# Substitutions in a minibinder against a Rid family hydrolase

The target was a Rid family hydrolase from Actinomycetes.

Target sequence: MSPSEDASPLTRRAASAPGEANTSAPAGSPERYSEYTTPPPGVTITEAQALNVLKQITANLKAQGLTLRDVISMRAYLANAPGSDTADFAGWNRAYRQYFANTDLSTGAPVKVPLGTAPPALAMYVNSARPSRVTLEIENLPVPGWLVEVEIVAAFR

Starting binder sequence: MKRNPPIPPVPLKEGSGKVRYIEIRVQPPSDDDALVIIEYRDADGRLLAVAINYDGIITVEQA

This is the structural model for those sequences.
Amino acid sequence: MSPSEDASPLTRRAASAPGEANTSAPAGSPERYSEYTTPPPGVTITEAQALNVLKQITANLKAQGLTLRDVISMRAYLANAPGSDTADFAGWNRAYRQYFANTDLSTGAPVKVPLGTAPPALAMYVNSARPSRVTLEIENLPVPGWLVEVEIVAAFR
Amino acid sequence: MKRNPPIPPVPLKEGSGKVRYIEIRVQPPSDDDALVIIEYRDADGRLLAVAINYDGIITVEQA
Repeated sequence: MSPSEDASPLTRRAASAPGEANTSAPAGSPERYSEYTTPPPGVTITEAQALNVLKQITANLKAQGLTLRDVISMRAYLANAPGSDTADFAGWNRAYRQYFANTDLSTGAPVKVPLGTAPPALAMYVNSARPSRVTLEIENLPVPGWLVEVEIVAAFR
Repeated sequence: MKRNPPIPPVPLKEGSGKVRYIEIRVQPPSDDDALVIIEYRDADGRLLAVAINYDGIITVEQA
């Protein structure tokens, strides 16, 4: 019998969750997969989970000798946050813009982007890439509390 | 030691094709589910290898 169902210190083995934030949160809670233990103002739980996922993608690309500029396609799968009848597409898009599509198309200059409700600021990762992107609302992901899954394809030169 | 390290570069079998693309999926953990999966593919889309980070343990399967 796995003790991970008890939402106890043993769920810290499931601290293999994406990113390093909030690994003490109970298994099954959305906060467990958040980039933040204490999110900045207005950062939604979907936004926070998406930032965690994008941080992991960035690190894994770097380990392969690639960067986010090499990403050519992306799929995002969003489940509804607790208490909501719809997926938080806006929160996902805020997180996406922290890592992608955050330069002016005509000038190439960085554009300021929001984090939660904060005034727009320089993105976490300045990147002009605009991969082919599909964002889908789904009923559930297979793990309780999990709201955001992302798949990317990146190309070597 | 970081509990969720990035997957390191995967050496391929002798005679395998060259990697042209990777697909990365990031999944939150469950008791036994993978956290990060990388599929390595050649120019024709043929799968050459899969690397999986299960709860901080990295395994590689060659095609």

All structures and effects on binding were computed from predictions of the interface, and none was measured.

## The binder's strands and N-terminal loop

After V60I, the predicted affinity for the target was lower than that of the starting design. Position 60 lay in the binder's fourth strand, where neither valine nor the slightly larger isoleucine made lasting contact with the target. The contacts therefore did not explain the loss, and V60 was kept.

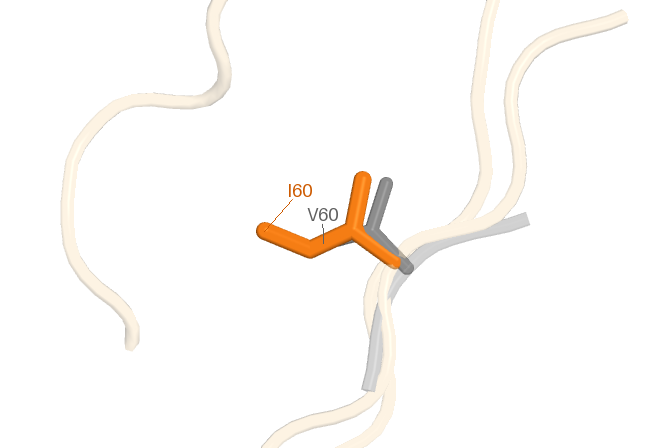
V60I, with the old side chain in gray and the new one in orange; target residues, blue in other close-ups, are too distant to be drawn. Each close-up shows one of several predicted models, with close polar atoms joined by dashes; the text goes by what most predictions agree on, which may be fewer bonds.

Together, P29A and I37T seemed to help predicted binding. In the binder's first strand, P29 had rested against target P18 and Y33, whereas A29 only grazed target V143. The binder shifted, and its P28 gained contact with target L141. Position 37, in the second strand, had no consistent target partner as either residue. Removing a rigid proline may have allowed a better fit, but neither substitution was tested alone. Both were carried forward.

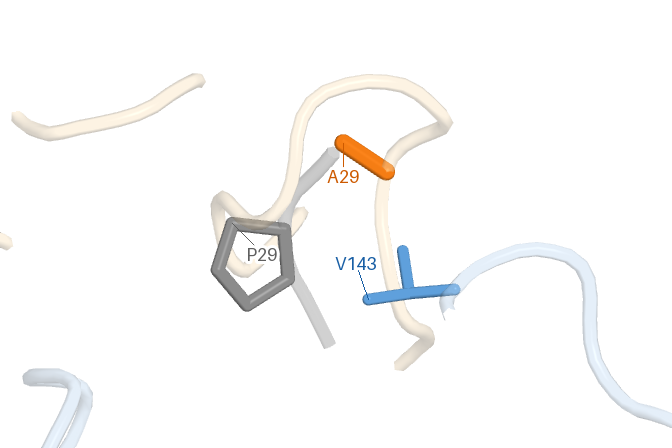
Overlay showing P29A with target V143.

With I22Y, the binder was predicted to rank far below the best design so far. Binder I22, in the first strand, had formed a backbone hydrogen bond with target A154 while its side chain nestled among target Q64, L66 and F156. The tyrosine variant could not be placed reliably on the target, suggesting that this largely nonpolar site had too little room for an aromatic ring. I22 was retained.

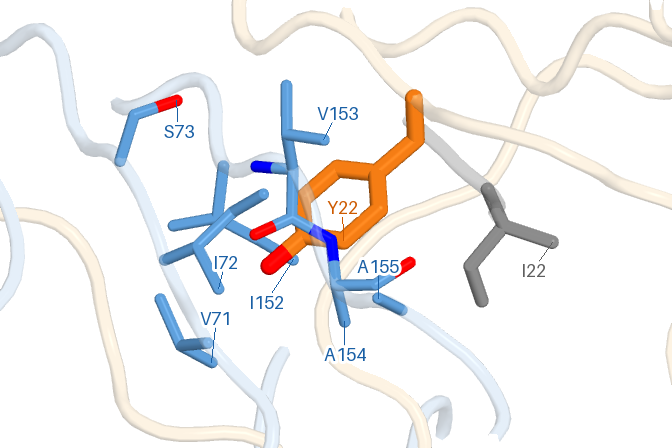
Overlay showing I22Y with target V71 to S73 and I152 to A155.

When I22W was combined with D33E, modelled binding deteriorated sharply. No dependable arrangement of the complex emerged to replace the contacts of binder I22. Binder D33, in the second strand, had made no persistent target contact at this stage. The bulk of tryptophan was the likelier cause, given the tyrosine result, although D33E could have contributed. Neither was kept.

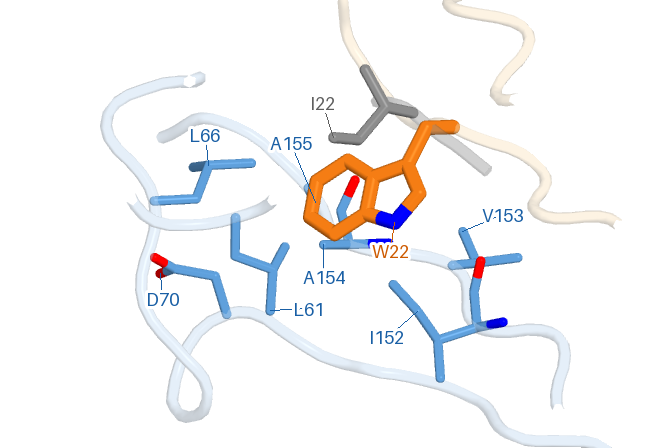
Overlay showing I22W with target L61, L66, D70 and I152 to A155.

The I7F variant was predicted to be a much weaker binder than the best design so far. In the binder's N-terminal loop, I7 had made backbone hydrogen bonds to target N60 and Q64, and F7 kept only the bond to Q64. The larger ring may have disturbed how the loop lay along this target helix. Binder Y21 gained contact with target I72, which apparently did not compensate, and I7 was retained.

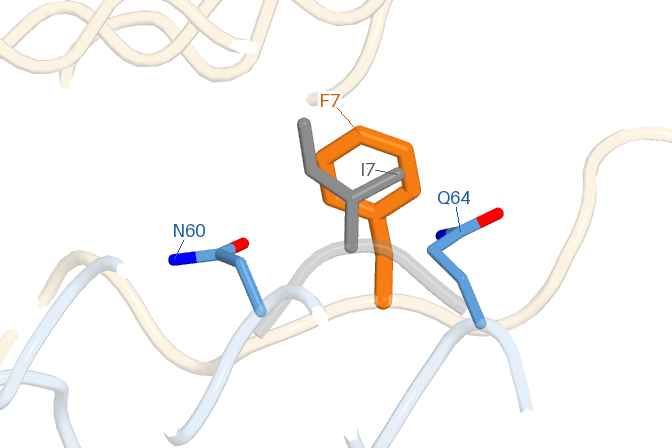
I7F with target N60 and Q64.

## The far end of the first strand and the loop prolines

P28A improved predicted binding. Binder P28 had lain against target L141, V143 and W146, whereas A28 formed a hydrogen bond between its backbone and that of target V148. As the binder shifted, its R25 met target E149, its Q27 met target W146, and its S30 made a backbone hydrogen bond to target Q56. Proline restricts the backbone and lacks an amide hydrogen, so its removal plausibly freed this segment to make new polar contacts. P28A was carried forward.

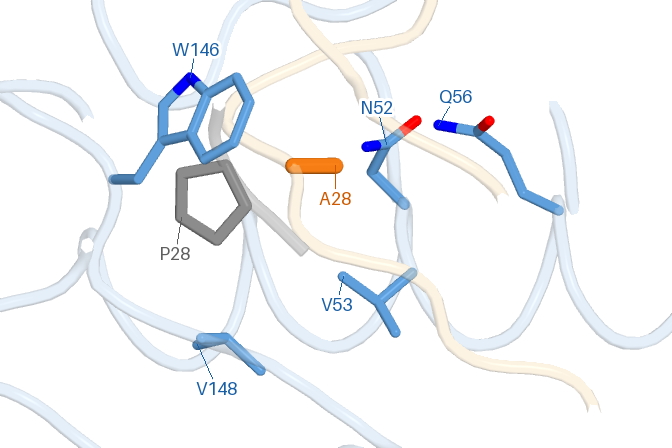
Overlay showing P28A with target N52, V53, Q56, W146 and V148.

After P9L and A34H, the computed affinity was lower. In the binder's loop, both proline and leucine at position 9 only brushed target A63 and Q64. In its second strand, A34 had lightly touched target Q56 and W146, and H34 grazed only W146. Binder P8 gained a backbone hydrogen bond to target Q64, but binder S30 lost its bond to target Q56 and binder I38 lost contact with target N60. These indirect losses may have outweighed the gain. The pair was discarded.

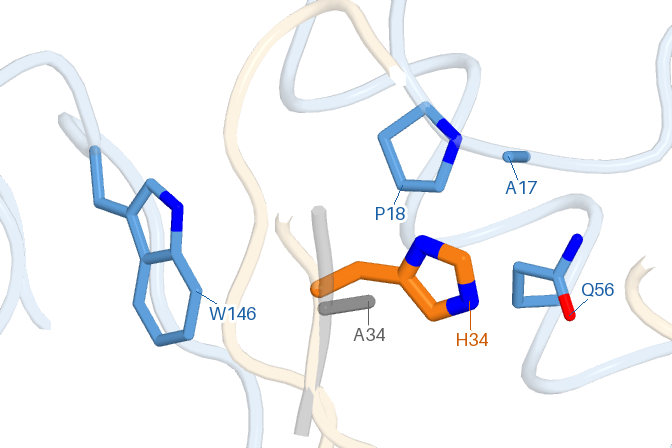
A34H with target A17, P18, Q56 and W146.

The combination of P6A and N53A appeared to help modelled binding. Binder P6 had contacted A59, N60 and A63 on the target helix, while the smaller A6 reached only N60. Binder position 53, in the third strand, had no stable contact before or after. The contacts offered no clear reason for the gain, and neither substitution could be credited alone. This became the best design so far.

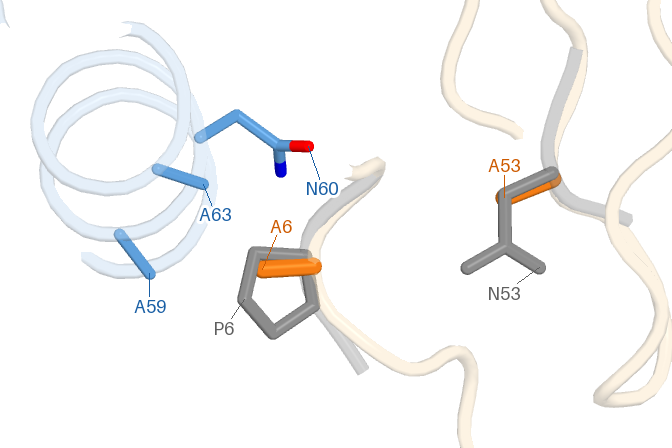
P6A and N53A with target A59, N60 and A63.

With A28R and Y54R, the binder was expected to rank below the best design so far. Binder R28 exchanged the backbone bond to target V148 for a salt bridge with target E20 and contacts with target Y33 and W146. In the third strand, binder position 54 lost its faint contact with target W146. The binder moved, and its D31 gained a hydrogen bond to target Y33. However, its R25 lost salt bridges to target E149 and E151, and its Q27 left target P142. The new arrangement probably cost more than it provided, and both substitutions were dropped.

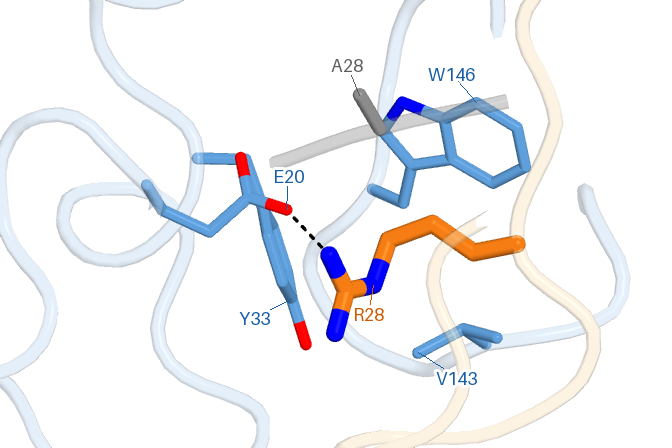
Overlay showing A28R with target E20, Y33, V143 and W146.

## The helix-facing side of the first strand

On introducing I22R, predicted binding fell steeply relative to the best design so far. Isoleucine had fitted against target Q64, L66 and F156, but the arginine variant had no reliable bound position. Burying a long, charged side chain beside leucine and phenylalanine is generally costly, so charge may have compounded the size problem inferred for the aromatic residues. I22 again stayed.

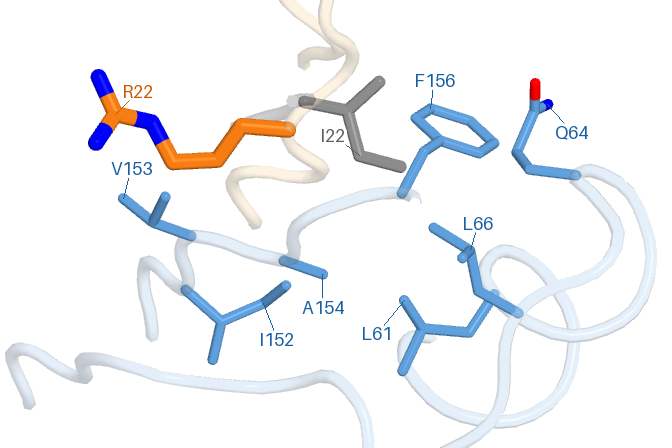
Overlay showing I22R with target residues including L61, Q64, L66 and F156.

The I22V variant was essentially no different from the best design so far in predicted binding. Binder V22 preserved the backbone bond to target A154 and the contact with target F156, although it no longer reached target Q64 or L66. A compact, β-branched, nonpolar residue, which also suits a strand, thus appeared sufficient here. With no clear gain, the substitution was not adopted.

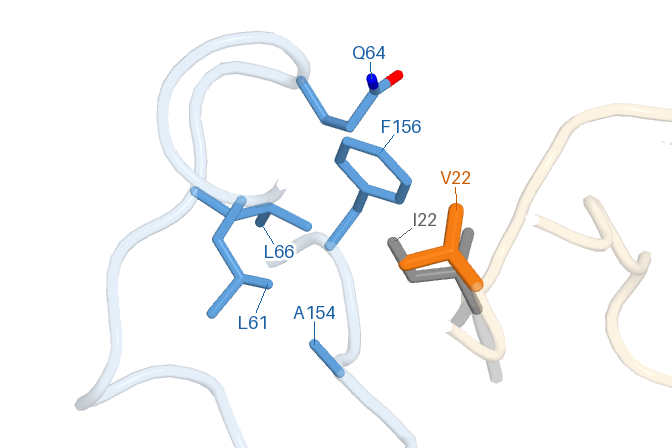
I22V with target L61, Q64, L66, A154 and F156.

R3Q with I24M had no appreciable effect on computed binding. Binder loop position 3 had no regular target partner in either form. Binder M24 kept the backbone bond to target I152 and the contacts with target N60, L61 and I152, and also reached target I57. Nearby, binder I22 traded packing against target Q64 for A154, while binder E23 and V26 lost contact with target V153 and Q56, respectively. The flexible, nonpolar methionine seemed to be accommodated through offsetting adjustments. Neither substitution was kept.

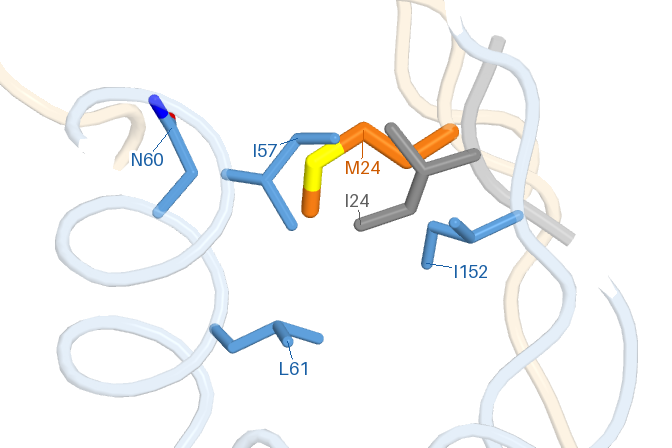
I24M with target I57, N60, L61 and I152.

After V26G and S30L, the predicted affinity was much lower. Binder G26 retained the backbone bond to target V150 but had no side chain to cover target V53, Q56 and I57, as valine had. Binder L30 gave up the bond to target Q56 for a backbone bond to target R32 and contact with target Y33. Salt bridges from binder R25 to target E151 and from binder D31 to target K55 disappeared, as did a backbone bond from binder D33 to target W146. Binder R3 also approached the like-charged target K55. Lost packing and a more flexible strand were plausible causes, though the effect of S30L could not be separated. Both were discarded.

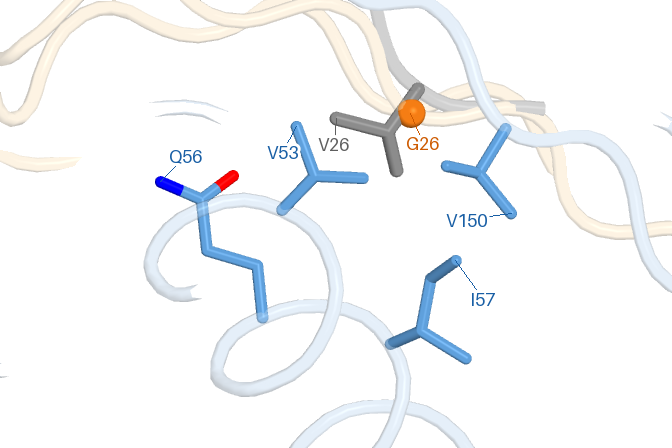
V26G with target V53, Q56, I57 and V150.

## The region around target Q56 and W146

A28S seemed not to matter for predicted binding. In place of alanine's backbone bond to target V148, binder S28 formed a hydrogen bond to target Q56, while binder S30 lost its own bond to that residue. This suggested that a small residue with an unconstrained backbone mattered more than the particular bond to target V148. A28 was retained.

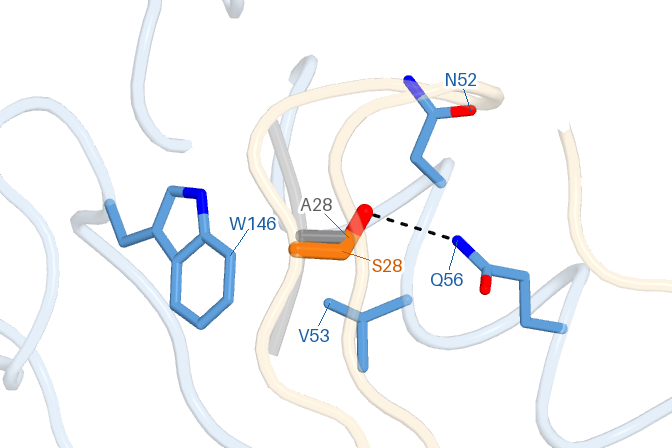
A28S with target N52, V53, Q56 and W146.

With R20L and A29I, the binder ranked far below the best design so far in predicted binding. At opposite ends of the first strand, binder R20 had paired with the backbone of target F156, and binder A29 had rested against target Q49. The variant yielded no trustworthy placement, so its contacts could not explain the loss. Crowding by the branched I29 was one possibility, but R20L might equally have been responsible. Neither was carried forward.

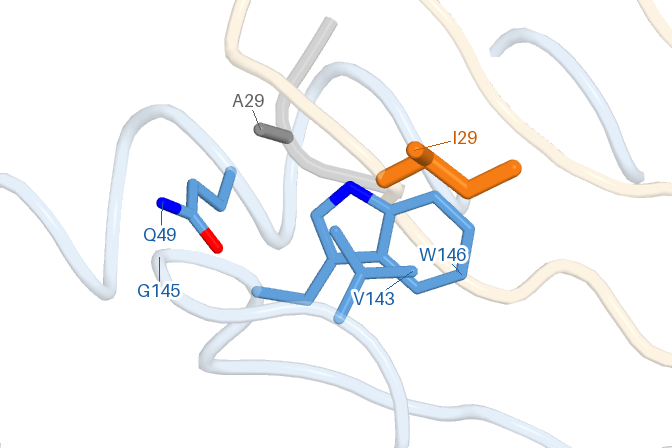
Overlay showing A29I with target Q49, V143, G145 and W146.

When A28P and A29P restored the original prolines, modelled binding deteriorated greatly. Binder P28 lay against target V143, W146 and E149 without the backbone bond to target V148, and binder position 29 moved from target Q49 to W146. In the shifted complex, binder Q27 lost target P142 and W146, and binder S30 lost its bond to target Q56. The result supported the inference that a rigid backbone fitted poorly here, and both alanines were kept.

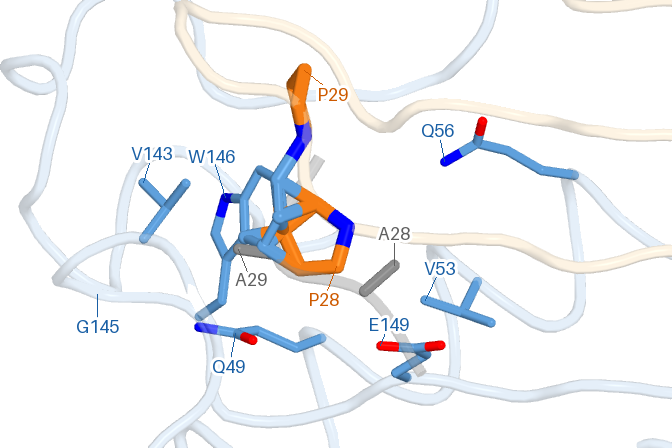
A28P and A29P with target residues including Q49, Q56, V143, W146 and E149.

The variant carrying R3W and V26Y was predicted to be a far weaker binder than the best design so far. Binder W3 skimmed target Q56, where arginine had made no lasting contact. Binder Y26 kept valine's partners and added target W146, but the binder shifted. Its A28 gained contacts with target V143 and W146 and a backbone bond to target E149, while its R25 lost both packing and a salt bridge with E149, and its Q27 left target P142. The ring may have displaced the strand, although V26Y was not tested alone. The pair was not adopted.

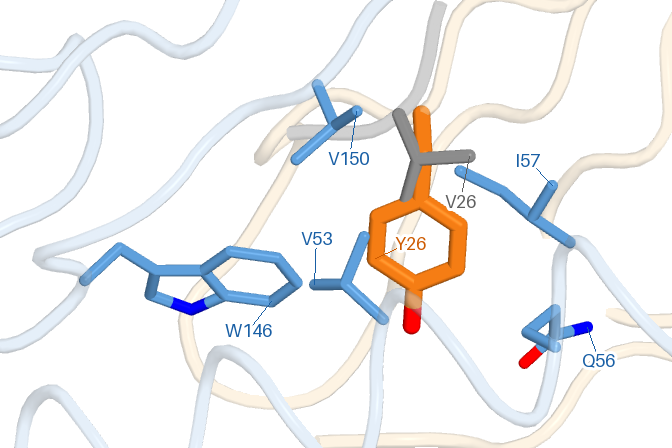
V26Y with target V53, Q56, I57, W146 and V150.

## The interface as a whole

The best design overall carried P6A, P28A, P29A, I37T and N53A. It was predicted to bind far better than the starting design, and its interface was modelled with confidence.

Final binder sequence: MKRNPAIPPVPLKEGSGKVRYIEIRVQAASDDDALVTIEYRDADGRLLAVAIAYDGIITVEQA

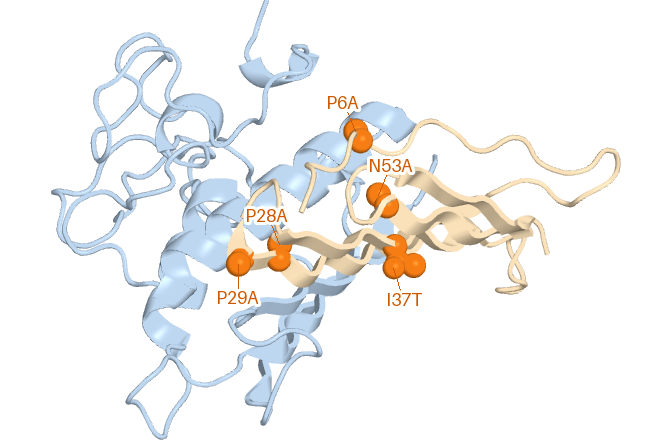
The final complex, with the target in pale blue, the binder in pale orange and side chains that differ from the start as orange spheres.

The predictions favored a binder strand whose backbone at positions 20, 22, 24, 26 and 28 paired with target F156, A154, I152, V150 and V148, respectively. Along it, they favored compact isoleucine or valine at 22, nonpolar isoleucine or methionine at 24, valine at 26, small alanine or serine at 28, and alanine at 29. The preferences at 24, 26 and 29 rested on paired substitutions only.

Around this strand, the favored design set binder R25 against the acidic target E149 and E151, binder D31 against target K55, and binder Q27, D33 and L35 against target W146. Binder I7, I38 and Y40 engaged the target helix around N60 and Q64. Of these supporting positions, only 7 was varied.

The predictions argued against aromatic residues or arginine at binder position 22, phenylalanine at 7, and prolines at 28 and 29. Less certainly, they disfavored glycine or tyrosine at 26 and arginine at 28. Overall, they favored modest side chains that let the strand lie along the target over bulky ones that gained local contacts while displacing their neighbors.